Fitting a nanobody to a bacterial acylphosphatase

This site on a bacterial acylphosphatase poses a problem of mixed chemistry. Its helices and adjoining loops set aromatic rings and small alanines among charged side chains, so a binder has to cover nonpolar surface without stranding polar groups away from water.

Target sequence: MHIARYFLISGRVQGVGYRYFAMRAANHYQLSGYVRNLISGQVEIIVEGQREAIEGFKKELAAGPYHAQVVQLEEKVLEISGRYQGFRIDY

Starting nanobody (VHH): QVQLVESGGGLVQAGGSLRLSCAASGITVSTYLMAWYRQDPGKQRALVARIFSDGYIIYDDSVKGRFTISRDNAKNTVHLQMNSLKPEDTAVYYCNAVNLRTGPDYWGQGTQVTVSS

In silico complex, binder last:
Amino acid sequence: MHIARYFLISGRVQGVGYRYFAMRAANHYQLSGYVRNLISGQVEIIVEGQREAIEGFKKELAAGPYHAQVVQLEEKVLEISGRYQGFRIDY
Amino acid sequence: QVQLVESGGGLVQAGGSLRLSCAASGITVSTYLMAWYRQDPGKQRALVARIFSDGYIIYDDSVKGRFTISRDNAKNTVHLQMNSLKPEDTAVYYCNAVNLRTGPDYWGQGTQVTVSS
């Protein structure tokens, strides 16, 4: 089932390679969307793809790269837009 | 050092079966994203199947229903069961290992599969 999700990641998650980690994970799970840093110090992610792939991706986001400390991962349901071609880092 | 060693390739008639094995050392297959890729002459390597650490599996559409990727954690091996083989499946098959949190991807040296009509 093809779905869309928004993730908001809190903790020590900027300046630790989190966006690159997220992009690599999304590419291997064949997900589309984007990741970006927020001024708040959080990281936001939009993804579209297969439900089971997004569940695996969410587990990767919660673990994070070695130097990250993920304190909270918030998830919201989105409607599929179909507008993303692959997954990119949005600066 | 990490090594991935493929075996089980060979010559087989169309409609036949082969089982590829990838023996891993220096990594634990259950914690890596493990995959089989194949390379046609003159082309880039293309994904055939991937098994994720949590057990999620992706297949290329051209092999769905014919190929099965599996993982044997006790033997630290990954397998590709290839059934109903077609001449277009002829390629060098490579084992691939990725850990998203660390370092480089790892590749085996490949094993040739040749499917005759």

Residues are numbered sequentially along each chain, not by an antibody scheme. Every substitution is in the binder, and each mutant is compared with the parent, the best design so far. All structures and binding effects here are computed, not measured.

1. What does D54T do? In the binder's CDR2 loop, D54 only grazes target Y29, G56 and K59. Result: predicted binding is improved, and this mutant becomes the parent. T54 just brushes target K59, while binder R101 gains contact with target A63 and binder Y56 leaves target Y29. A neutral side chain may be cheaper to partly bury here.

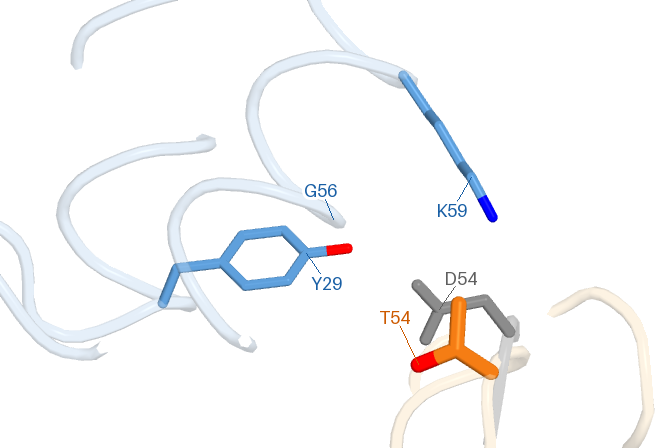
D54T, with the old side chain in gray, the new one in orange, and target Y29, G56 and K59 in blue. Only one of the repeated predictions is pictured each time, with dashes for its possible hydrogen bonds; the description keeps to bonds found in a majority of the models.

2. How does F52Y fare? Binder F52 rests against target H28 and Y29. Result: computed binding goes down sharply. No reliable pose emerges, so it is only a guess that the added hydroxyl lacks room or a partner.

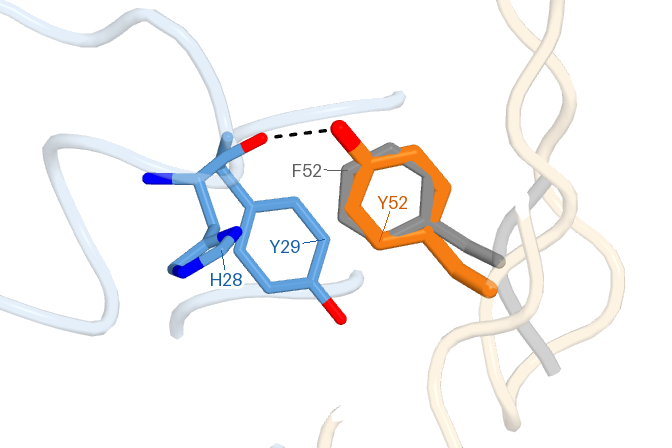
F52Y with target H28 and Y29.

3. What about T54Q/I58K? Binder T54 skims target K59, and binder I58 lies against target Y29 and Q30. Result: the mutant comes out behind in the prediction. Q54 meets target K59 and K58 hydrogen-bonds to target Q30, but binder R50 loses its packing and a hydrogen bond with target H28. That loss may outweigh the gains, though neither substitution is isolated.

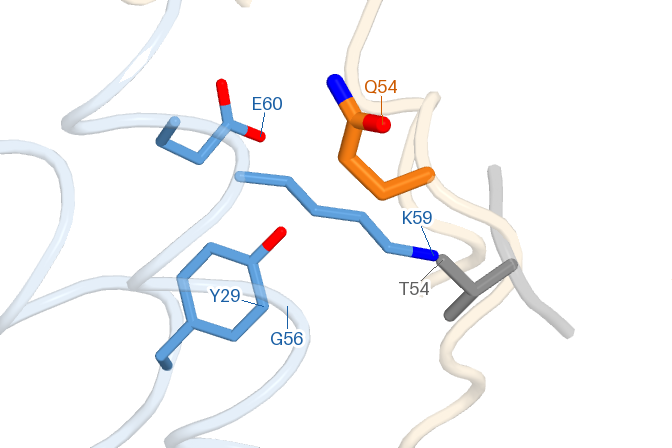
T54Q with target Y29, G56, K59 and E60.

4. What follows from R50K/L100H? Binder R50 touches and hydrogen-bonds to target H28. In CDR3, L100 contacts target F21, R24, A25, H28 and E60. Result: predicted binding is greatly reduced. The complex cannot be placed with confidence. Losing arginine's flat guanidinium group, making position 100 more polar, or both could be responsible.

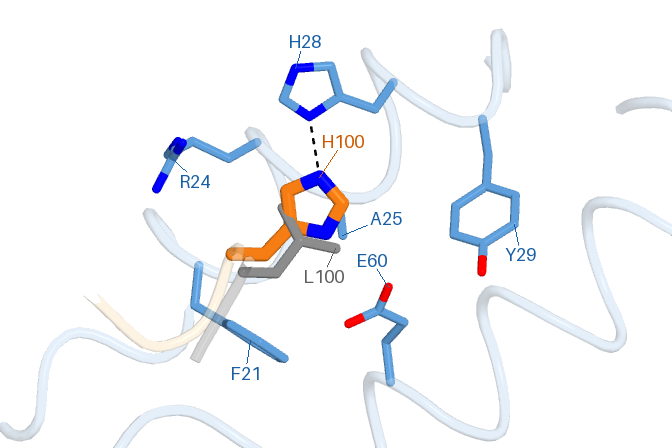
L100H with target F21, R24, A25, H28, Y29 and E60.

5. How does Y56I/D105F compare? Binder Y56 covers target E52 and A53, and binder D105 forms a salt bridge with target R24. Result: it is expected to be a weaker binder. I56 shifts to target Y29, F105 finds no lasting partner, and binder L100 loses target A25 and E60. The looser fit around L100 may contribute.

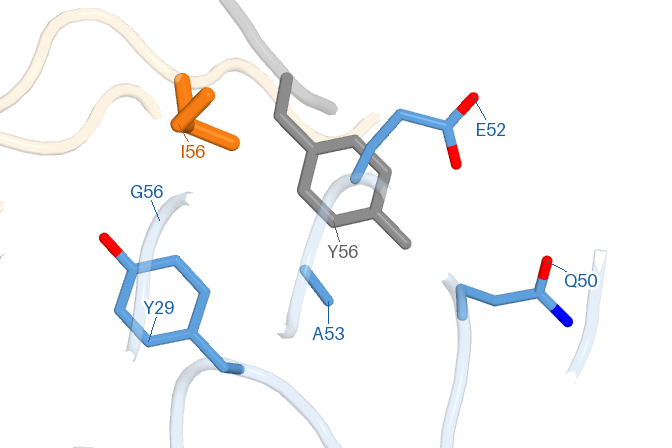
Y56I with target Y29, E52 and A53 among its neighbors.

6. What happens with T28P? Binder T28, in CDR1, makes no consistent contact with the target. Result: predicted binding is essentially unchanged, and the parent stays. Proline makes none either, and the loop apparently tolerates its rigidity.

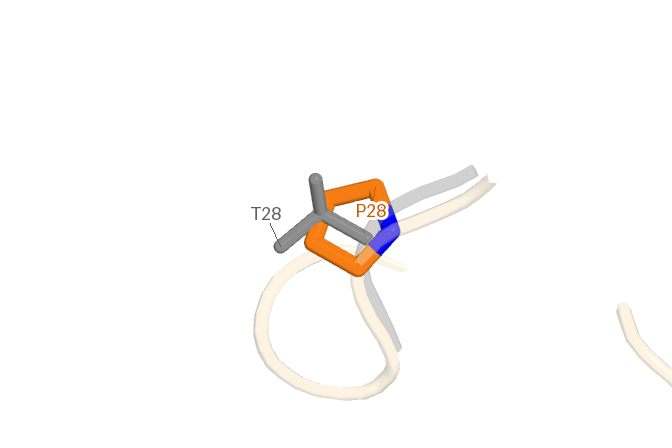
T28P, with no target residue close enough to draw.

7. What is the effect of R50G/Y56Q? Binder R50 holds target H28, while binder Y56 leans on target E52 and A53. Result: the mutant falls far behind in the prediction. There is no dependable pose. Removing one side chain and another's ring probably strips away too much contact surface.

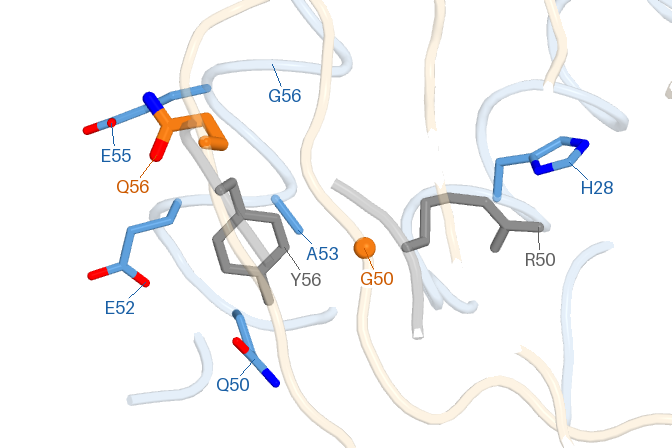
R50G and Y56Q with target residues including H28, E52 and A53.

8. Where does F52L/D105E land? Binder F52 meets the rings of target H28 and Y29, and binder D105 pairs with target R24. Result: computed binding goes down. L52 contacts target Y29 and A53 but not H28, and E105 hardly reaches target R24 despite keeping the charge. Either change could account for the drop.

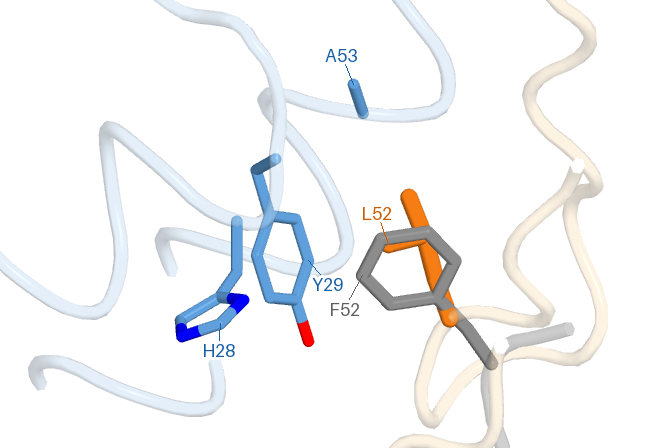
F52L with target H28, Y29 and A53.

9. What does F52L do alone? Again, the parent's F52 touches target H28 and Y29. Result: predicted binding is reduced. Leucine once more trades target H28 for A53, so this substitution is costly even without D105E. Taken with F52Y, this suggests a preference for an aromatic ring with no polar tip.

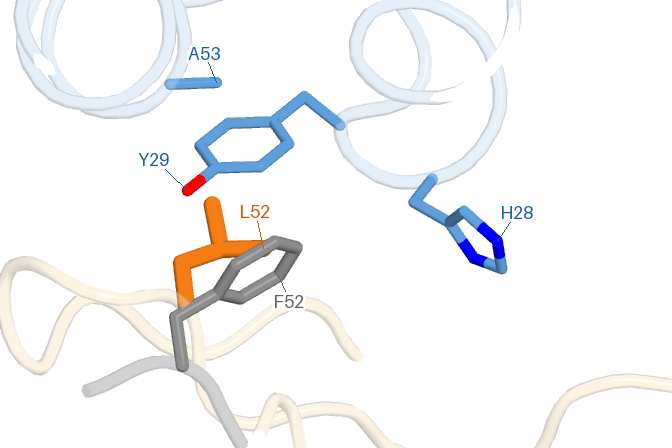
F52L on its own, with target H28, Y29 and A53.

10. What comes of T31I/T102S? Neither binder threonine, in CDR1 and CDR3 respectively, keeps contact with the target. Result: the mutant comes out ahead in the prediction, and both substitutions carry forward. I31 remains out of contact, S102 lightly touches target Y66, and binder Y56 regains target Y29. These small shifts do not clearly explain the gain.

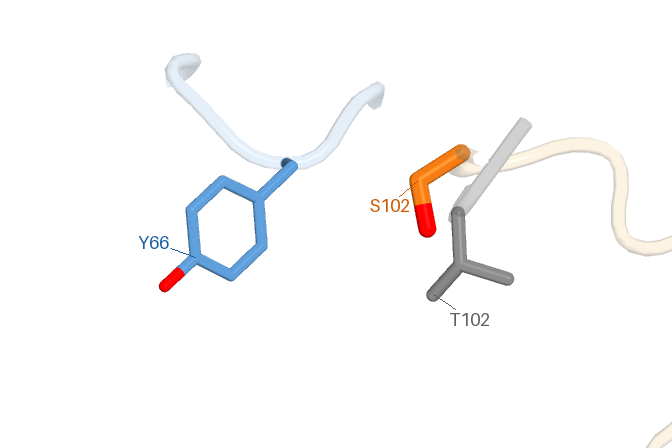
T102S with target Y66.

11. How does L100Y fare? Binder L100 sits among target F21, R24, A25, H28 and E60, and its backbone hydrogen-bonds to that arginine. Result: it is expected to be a much weaker binder. Tyrosine keeps the same neighbors but loses the hydrogen bond, and binder Y56 and V98 lose target Y29 and H28, respectively. The larger ring probably pushes the loop out of position.

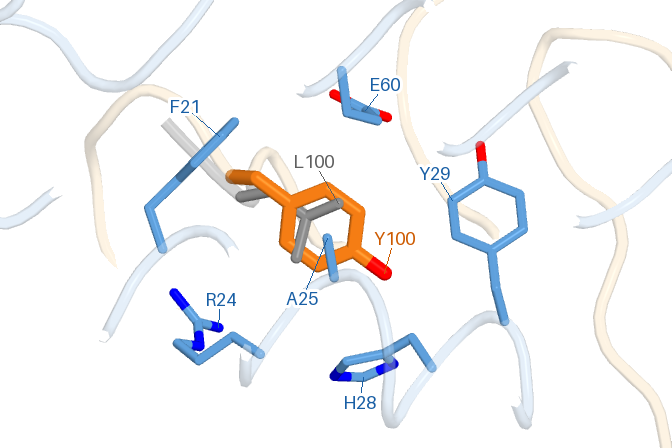
L100Y with target F21, R24, A25, H28, Y29 and E60.

12. What about V98W? Binder V98 lies against target H28. Result: computed binding goes down steeply. No trustworthy pose is found, but tryptophan is plausibly too bulky for a space that holds valine.

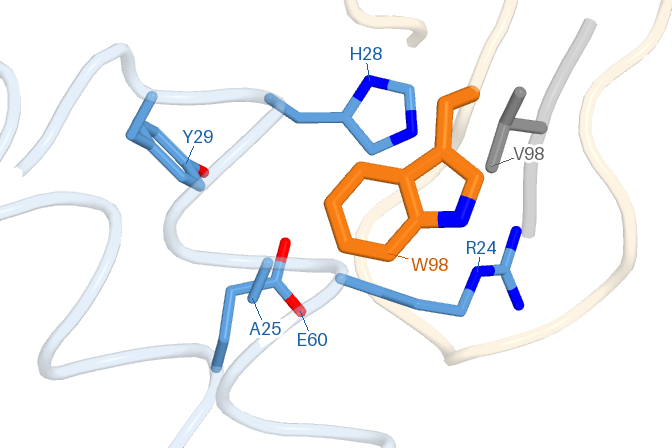
V98W with target R24, A25, H28, Y29 and E60.

13. What does D105W do? Binder D105 is the salt-bridge partner of target R24. Result: predicted binding is strongly reduced. W105 settles against target H28, while binder R50 loses a hydrogen bond to that histidine and CDR3 rearranges its contacts with target Y66. Crowding at target H28 may add to the cost of removing the charge.

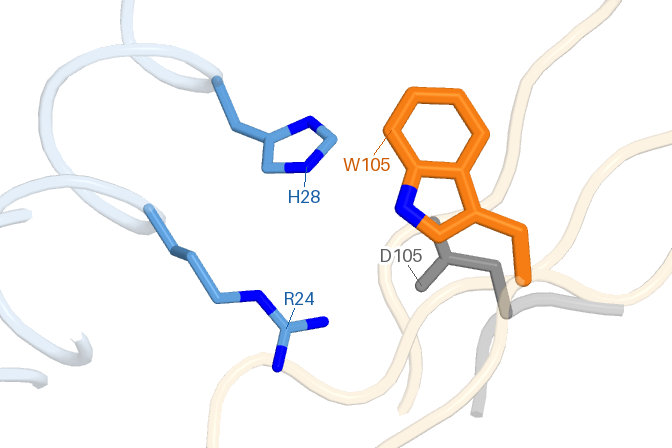
D105W with target R24 and H28.

14. What happens with P104A? Binder P104, in CDR3, has no persistent target contact. Result: computed binding goes up substantially, making this the parent. A104 has no such contact either, but binder N99 now hydrogen-bonds to target Y66 and binder R101 lies against that ring. Binder R101 gives up its backbone bond to target Y66, binder V98 leaves target H28, and the salt bridge to target R24 disappears. Removing proline may let the loop relax, since the contacts alone hardly explain so large a gain.

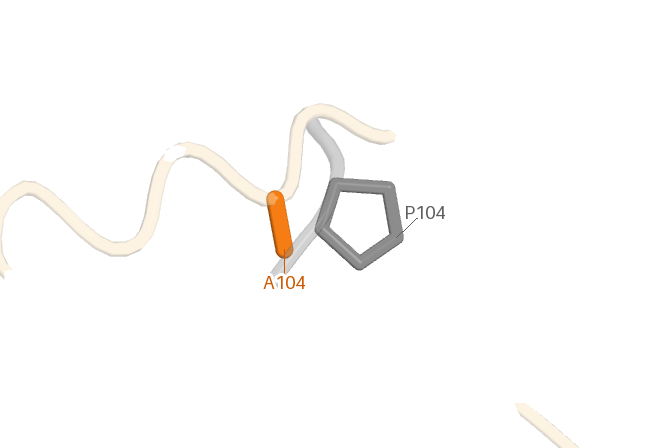
P104A, with no target residue close enough to draw.

15. How does L33A/I58L compare? Binder L33 touches target H28, and binder I58 spans target Y29 and Q30. Result: predicted binding is improved, and both substitutions join the parent. A33 loses contact, L58 keeps only target Q30, and binder R50 loses its hydrogen bonds to target H28. However, binder T54 now hydrogen-bonds to target Y29 and presses on target G56 and K59. Together, the substitutions may let CDR2 settle closer around position 54.

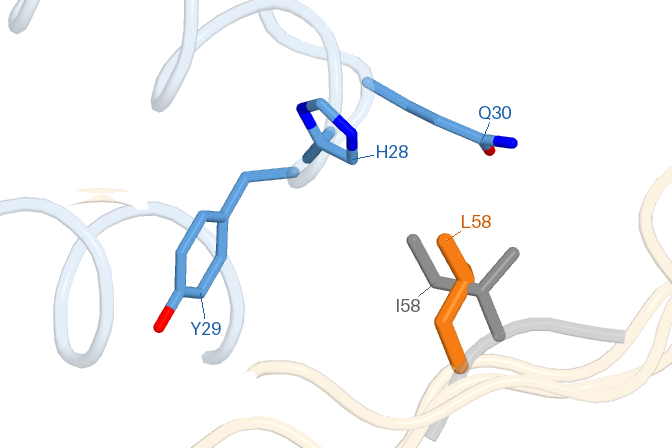
I58L with target H28, Y29 and Q30.

16. What is the effect of L58D? Binder L58 rests on target Q30. Result: predicted binding is about the same, so the parent keeps leucine. D58 hydrogen-bonds to target Q30, apparently an even trade for the lost packing.

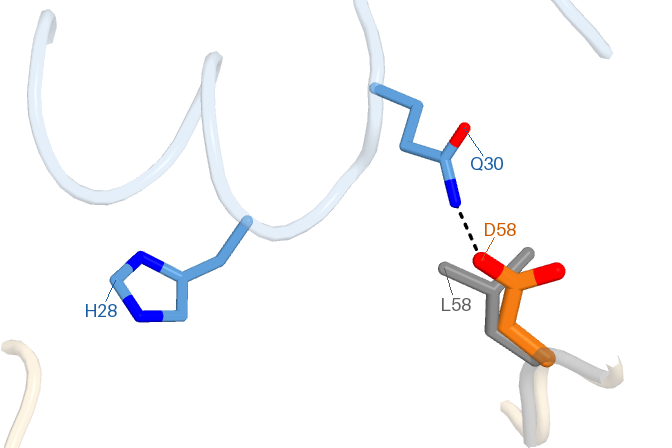
L58D with target H28 and Q30.

The best design is mutant 15, which carries T31I/L33A/D54T/I58L/T102S/P104A. It is expected to be a much stronger binder than the starting nanobody, and its interface is modelled with confidence.

Final sequence: QVQLVESGGGLVQAGGSLRLSCAASGITVSIYAMAWYRQDPGKQRALVARIFSTGYILYDDSVKGRFTISRDNAKNTVHLQMNSLKPEDTAVYYCNAVNLRSGADYWGQGTQVTVSS

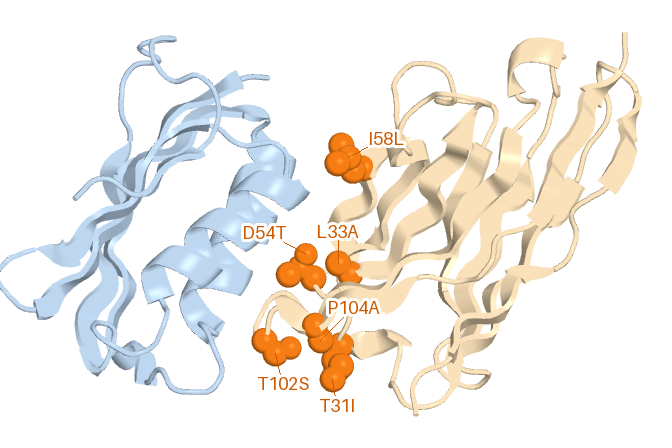
The final complex, with the target in pale blue, the binder in pale orange, and side chains that differ from the start as orange spheres.

What does this target want from a binder? The predictions favor closely fitted nonpolar side chains at the center: phenylalanine at binder position 52 against target H28 and Y29, and leucine at binder position 100 against target R24, A25, H28 and E60. They also favor keeping binder R50 on target H28 and binder Y56 on target Y29, E52 and A53, although those two are only tested in paired substitutions.

Around that center, the predictions favor a small, neutral threonine at binder position 54 and accept leucine or aspartate at 58. In CDR3 they prefer alanine to proline at 104, with binder N99, R101 and S102 gathered around target Y66. Aspartate remains the best-supported choice at binder position 105, even though its salt bridge appears dispensable. The clearest things to avoid are large aromatics at binder positions 98, 100 and 105, and either adding a hydroxyl to the ring at 52 or swapping that ring for leucine.